# A nanobody against a phage head-tail connector protein

## The interface and its loops

We begin with a nanobody whose three binding loops rest on a mostly helical face of its target, a phage gp6-like head-tail connector protein from bacteria. Nothing here is measured in a lab: the structures are computed, and so is the verdict on each change.

Here is the target: MMYTIEQARNILRVDGSDNDEQITALVSAIPDYLTETTGYKAKDGVFSPVALTAGRFILWQWYYGENSDVDKVQRVIDCLLKALPAERAVNES

And here is the starting design: QLQLVESGGGLVQAGGSMRLSCAASRNTLSYVMGWHRQAPGKQRELVAKIFVGTIDYADSVKGRFTISRDNTKNTVYLQMNSLKVEDTAVYYCAAYFPMASSAYWGQGTQVTVSS

Numbering runs sequentially along each chain, without an antibody scheme. In CDR1, the binder's R26 pairs with target D71, L29 leans on target Y33, and S30 hydrogen-bonds to target Q61 and W62. In CDR2, F51 meets target L26 and W62, while V52 lies against target D32 and Y33. CDR3 contributes F97, P98, M99 and Y104, and framework N71 hydrogen-bonds to target E36.

Each mutant is built from the best design so far, which we will call the working design, and is compared with it. Substitutions are always in the binder.

## Around target W62 and Y33

We take P98M and M99Q together, and their predicted effect on affinity is strongly detrimental. In the working design, these CDR3 neighbours cover adjoining patches, the proline on target L26 and W62 and the methionine on target Q22 and Y63. The mutant cannot be placed on the target with confidence. Losing proline's rigidity or making position 99 more polar could each be responsible, and we keep neither change.

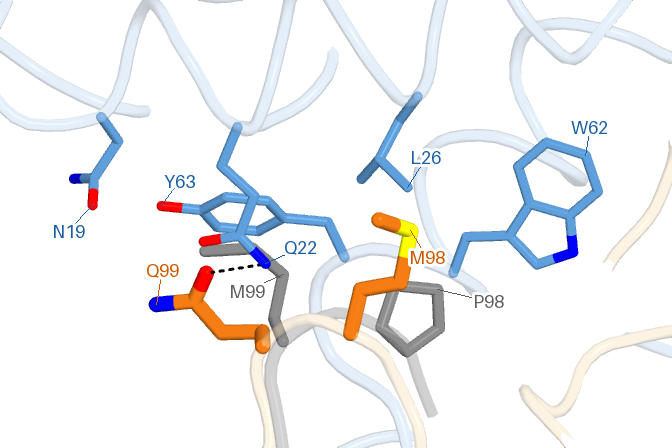
P98M and M99Q near target Q22, L26, W62 and Y63, with old side chains in gray, new ones in orange and target residues in blue. Each close-up shows one of several predicted models, with close polar atoms joined by dashes; a bond that most other predictions lack is treated as absent in the text.

After G53S, modelled binding to the target is tentatively improved. The CDR2 glycine only grazes target D32 and E36. Serine settles against D32 and hydrogen-bonds to it, and the binder's V52 now reaches target W62 as well. A small hydroxyl is a natural partner for a carboxylate, which plausibly explains the gain. We carry G53S forward.

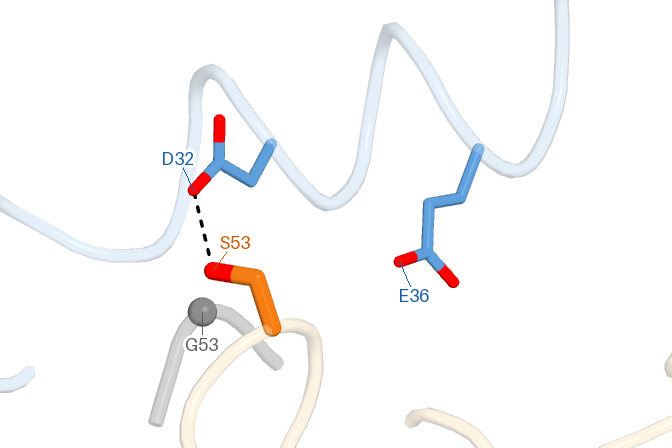
G53S beside target D32 and E36.

Against the working design, L29I with M99F is predicted to lose heavily on binding. Isoleucine spreads from target Y33 onto E36 and T37, while phenylalanine keeps target Q22 but trades Y63 for L26. Farther off, target E66 loses its contact with binder F97 and its hydrogen bond to binder Y104. The new shapes may shift how the loops sit, though this pair cannot apportion the blame.

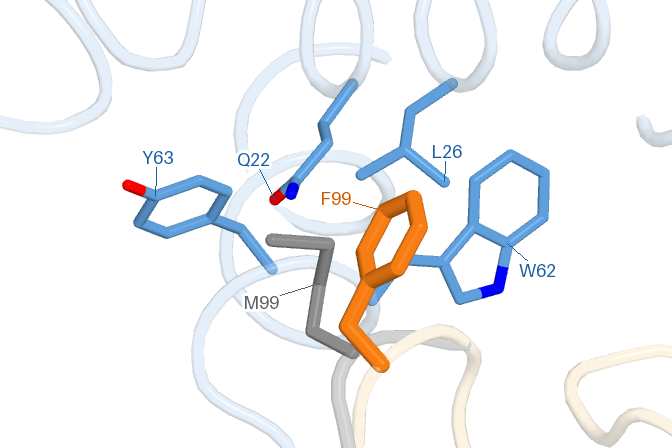
M99F among target Q22, L26, W62 and Y63.

For L29V, the expected effect on affinity is detrimental. Both leucine and valine touch target Y33 from CDR1, so the contacts do not explain the loss. Perhaps the shorter side chain, branching nearer the backbone, fits the ring less well.

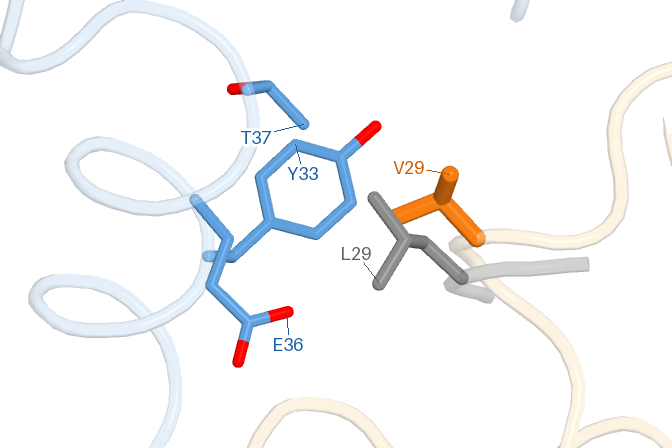
L29V with target Y33, E36 and T37.

With V52L and Y104V together, computed binding appears sharply reduced. Leucine keeps target Y33 but leaves D32 and W62 for A29. In CDR3, valine cannot replace the tyrosine's hydrogen bond to target E66 and finds no lasting partner. The bond between binder S53 and target D32 also goes. With two loops disturbed, either substitution could be the cause.

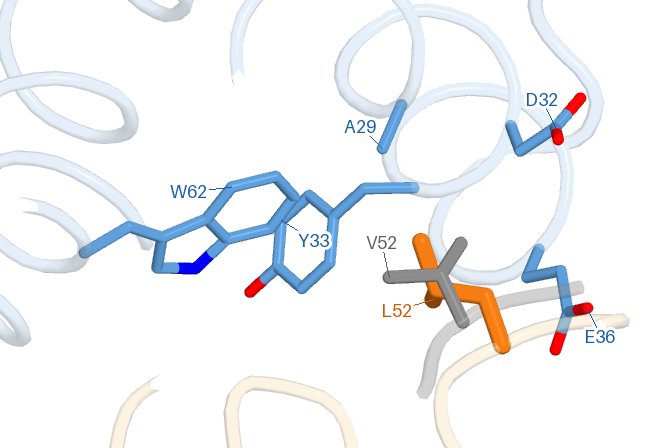
V52L near target A29, D32, Y33 and W62.

Y104R likely ties with the working design on predicted binding. Tyrosine rests against target E66 and hydrogen-bonds to it, whereas arginine forms a salt bridge with the same glutamate. These seem to be comparable ways of serving an acidic partner, and the working design keeps its tyrosine.

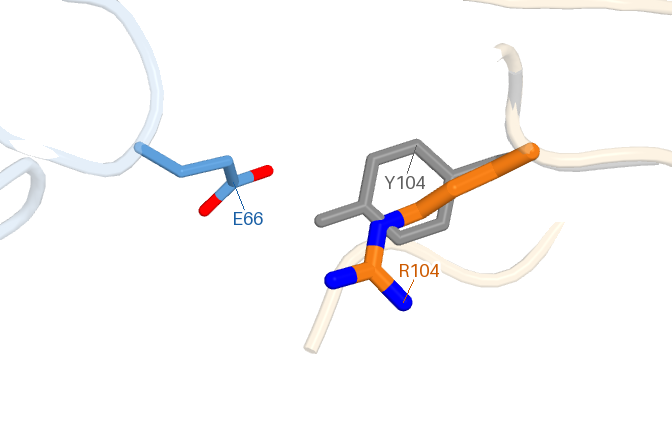
Y104R beside target E66.

The computed effect of M99T on affinity is detrimental. Like methionine, threonine touches target Q22 and Y63, and it adds hydrogen bonds to the target backbone at W62 and Y63. Notice that extra hydrogen bonds need not help, since polar groups must give up water to make them. The long, flexible methionine may simply fill this patch better.

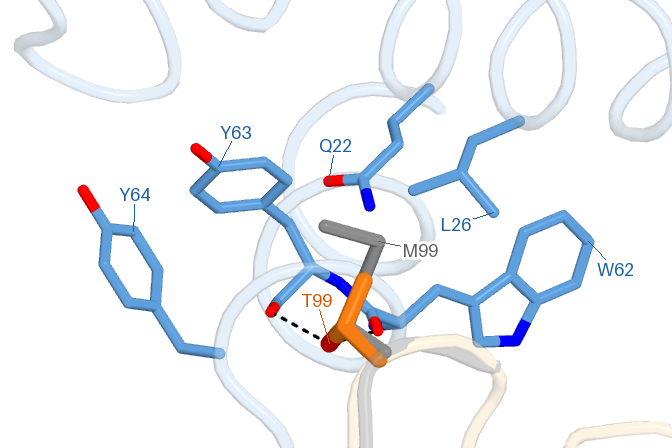
M99T among target Q22, L26, W62 and Y63.

Binding after F51Y is, as a tentative prediction, greatly reduced. The CDR2 phenylalanine lies against target L26 and W62, but with tyrosine no reliable arrangement of the complex emerges. The only addition is a hydroxyl, so we can suspect that this hydrophobic site has no room or no partner for it.

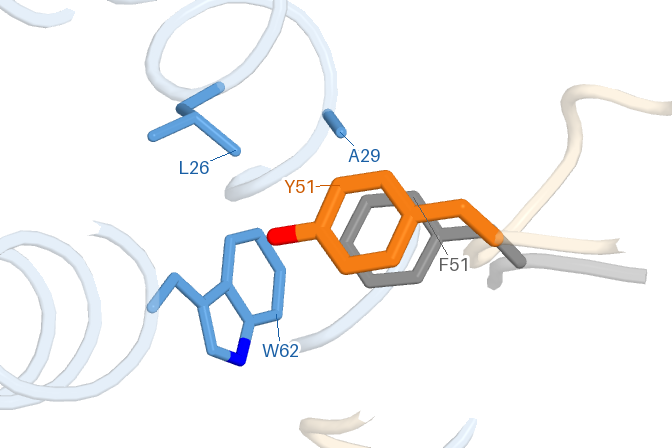
F51Y with target L26, A29 and W62.

Now take V52L alone, which is expected to lose to the working design on binding by a wide margin. Again the leucine gives up target D32 and W62 for A29, and again binder S53 loses its hydrogen bond to target D32. So this substitution does serious harm even without Y104V. One extra carbon seems enough to unseat this stretch of CDR2.

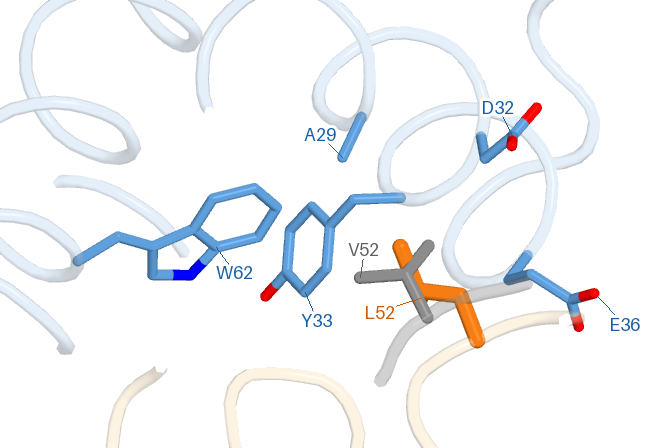
V52L alongside target A29, D32, Y33 and W62.

## Toward target Q61 and E66

Combining S53D with F97Y has a strongly detrimental predicted effect on affinity. Aspartate replaces the serine's hydrogen bond to target D32 with a nearby negative charge, which should repel it. In CDR3, tyrosine keeps the phenylalanine's contacts with target Q61, G65 and V70 but drops E66. Both changes are plausible costs, and this mutant cannot separate them.

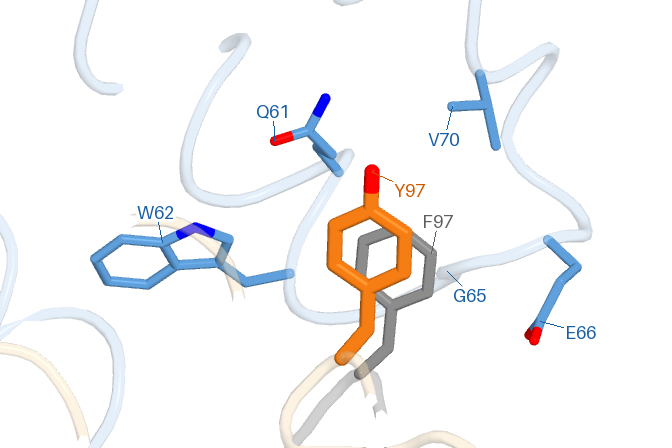
F97Y near target Q61, G65, E66 and V70.

After S30N, modelled binding is tentatively reduced. Asparagine keeps the serine's hydrogen bond to target Q61, adds one to target Q74 and touches target Y33, while its backbone bonds to target W62. Elsewhere, though, binder R26 loses target D71, and binder F97 and Y104 lose interactions with target E66. The local gains may come at the expense of the wider fit.

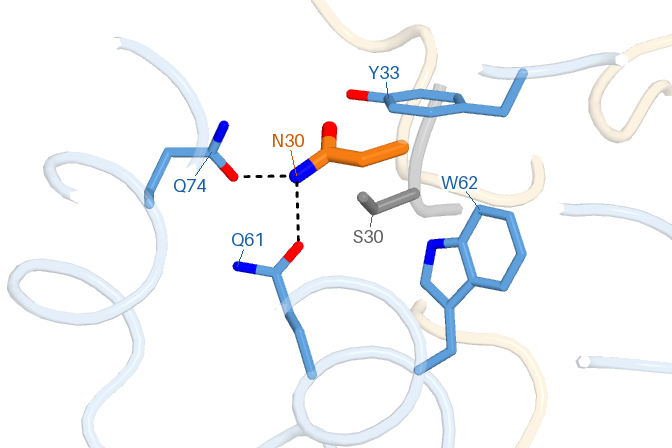
S30N among target Y33, Q61, W62 and Q74.

Set against the working design, S30I with F51V likely loses badly on computed binding. Isoleucine replaces serine's hydroxyl with hydrophobic bulk against target Y33, Q61 and Q74. Valine at 51 no longer holds target L26 and W62, and a salt bridge from framework R69 to target E36 disappears. The missing ring is a reasonable suspect, but neither substitution is tested alone.

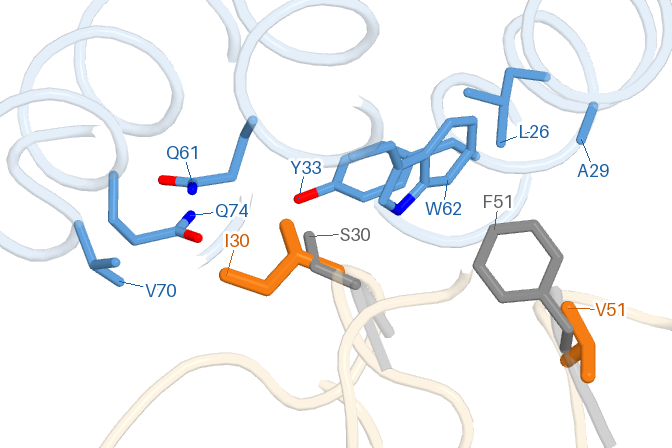
S30I and F51V with target L26, Y33, Q61, W62 and Q74.

The modelled effect of F97H on affinity is detrimental. Phenylalanine spans target Q61, G65, E66 and V70, and histidine retains only G65. A smaller, more polar ring probably covers this surface poorly, and a new contact between binder F51 and target A29 does not make up for it.

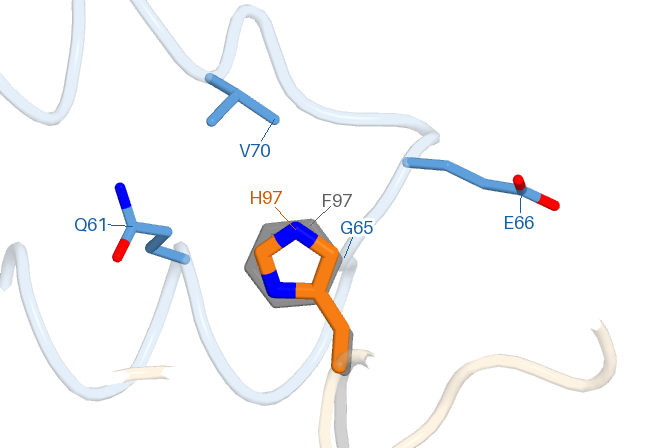
F97H beside target Q61, G65, E66 and V70.

## Along CDR3 and CDR1

With Y96S, predicted binding to the target is tentatively improved. Neither tyrosine nor serine makes a persistent contact with the target from this CDR3 position, so the contacts offer no explanation. Removing a bulky ring beside binder F97 might let the loop settle more comfortably, but that is conjecture. Y96S joins G53S in the working design.

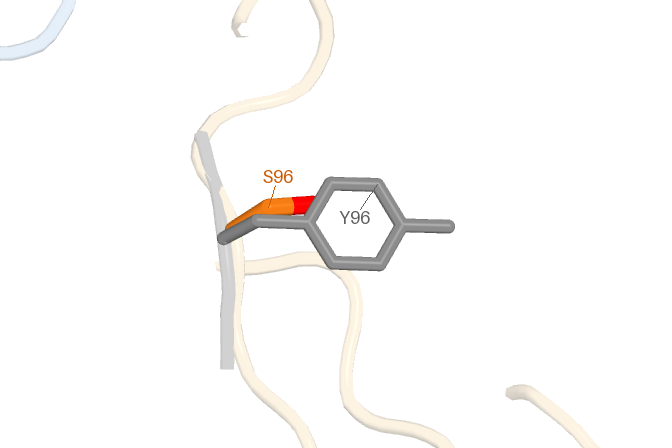
Y96S, with no target residue near enough to be drawn.

Against this working design, S30V with A100H likely wins on predicted binding. Valine exchanges serine's hydrogen bonds to target Q61 and W62 for simple packing against Q61. Histidine brushes target Y63, Y64 and G65, where alanine had no stable contact. Binder F97 lets go of target Q61, but CDR1 engages more widely: R26 adds a salt bridge to target E66 and touches target V70, and N27 hydrogen-bonds to target Y33. That broader grip may explain the gain, and we carry both substitutions forward.

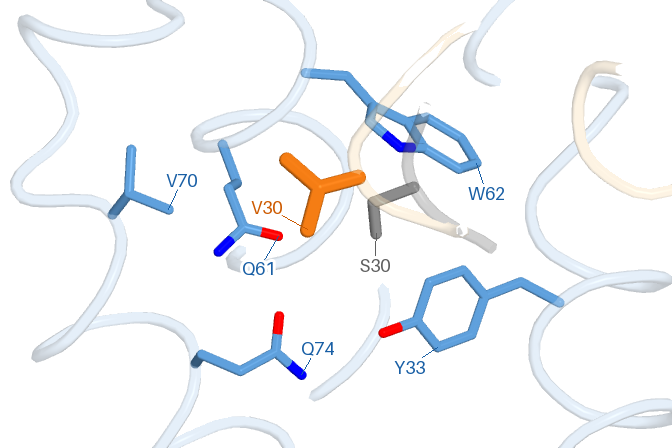
S30V among target Y33, Q61, W62 and V70.

For V30S with F97Y, the expected effect on affinity is severely detrimental. Serine recovers its hydrogen bonds to target Q61 and W62, but the new contacts of binder R26 and N27 vanish. Tyrosine keeps target G65 and picks up Q61 while leaving E66 and V70. Both mutants containing F97Y fare very poorly, yet each has a second substitution, so the hydroxyl's own cost is uncertain.

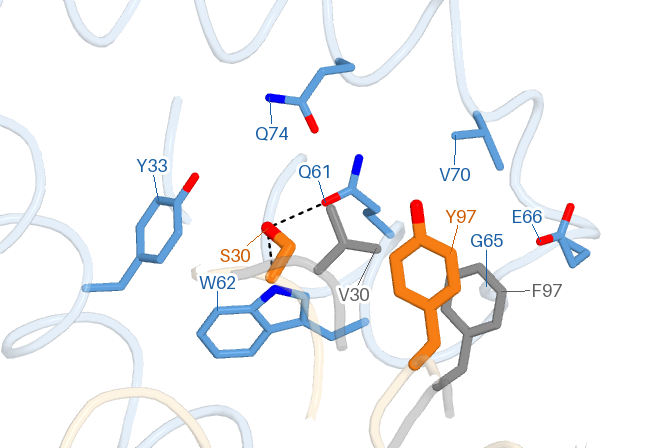
V30S and F97Y near target Y33, Q61, W62, G65, E66 and V70.

After H100N, computed binding is tentatively unchanged. Asparagine loses the histidine's light touch on target Y63, Y64 and G65, and binder R26 loses its salt bridge to target E66. Neither interaction looks essential, then. This hints that valine at 30 mattered more in the earlier pair, without proving it. Histidine stays.

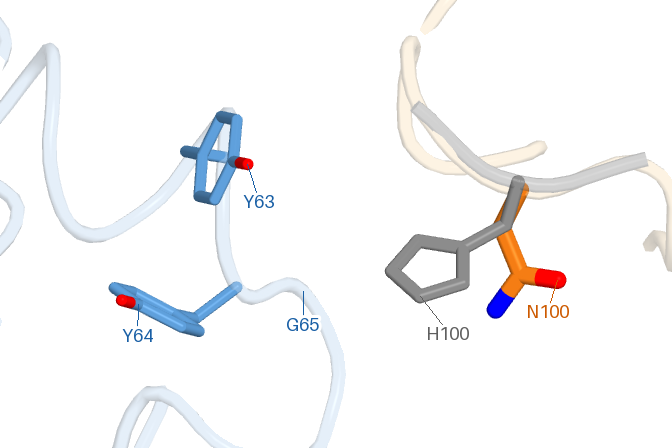
H100N beside target Y63, Y64 and G65.

F97K is predicted to fall far behind the working design on binding. You might expect lysine to pair with target E66, but it finds no consistent partner, and the ring's contacts with target G65, E66 and V70 are gone. Binder R26 and N27 lose their recent gains too. As with histidine at this position, the result suggests a need for a broad, nonpolar face.

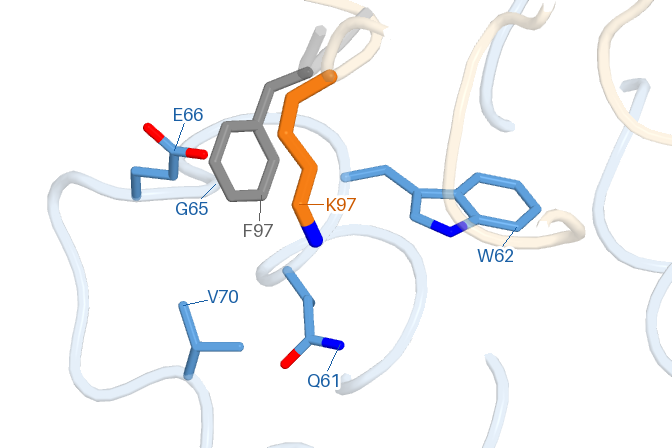
F97K with target Q61, G65, E66 and V70.

On its own, L29I has a detrimental predicted effect on affinity. Leucine rests on target Y33 and makes a backbone hydrogen bond to target W62. Isoleucine keeps Y33 and adds target E36 and T37, but that bond is lost, as are the links from binder R26 to target E66 and binder N27 to target Y33. Valine also fell short here, so branching close to the backbone may suit this position poorly.

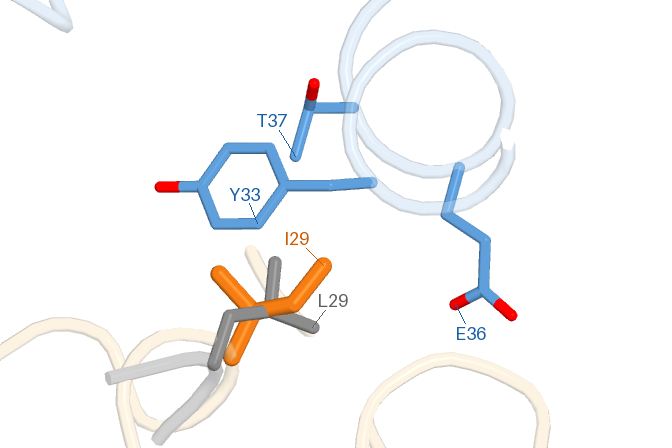
L29I near target Y33, E36 and T37.

## The interface as a whole

The best design of the series carries S30V, G53S, Y96S and A100H. Its predicted binding is far better than that of the start, and its interface is modelled with confidence.

Here is its sequence: QLQLVESGGGLVQAGGSMRLSCAASRNTLVYVMGWHRQAPGKQRELVAKIFVSTIDYADSVKGRFTISRDNTKNTVYLQMNSLKVEDTAVYYCAASFPMHSSAYWGQGTQVTVSS

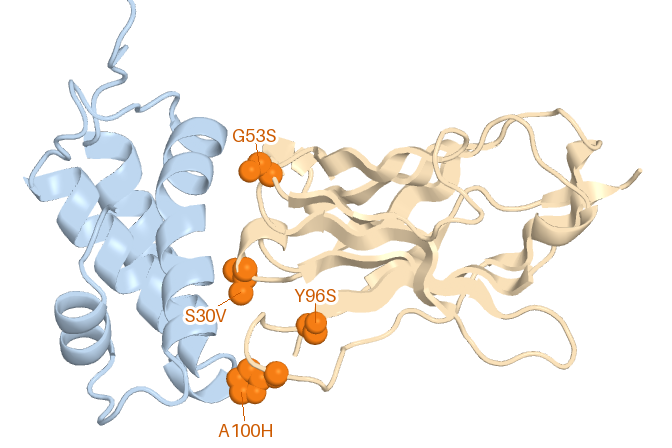
The final complex, with the target in pale blue, the binder in pale orange and side chains that differ from the start as orange spheres.

So what does this target want from a binder? The predictions favor a closely fitted hydrophobic centre, with binder F51 and P98 on target L26 and W62, and the flexible M99 reaching target Q22 and Y63. Around target Y33, shape matters: the binder does best with leucine at 29 and valine at 52. Phenylalanine is preferred at 97, lying across target G65, E66 and V70.

Around that centre, they favor partners for the target's acids: a small hydroxyl at binder 53 for target D32, and tyrosine or arginine at binder 104 for target E66. Binder R26 and R69 also form salt bridges, though neither is varied. Serine is favored over tyrosine at 96, and valine at 30 does well alongside histidine or asparagine at 100.

The predictions argue against extra bulk at binder 52, branching near the backbone at 29, polar replacements at 51, 97 or 99, and probably a negative charge beside target D32. They also caution against adding contacts at one position while giving up the fit of the surrounding loops.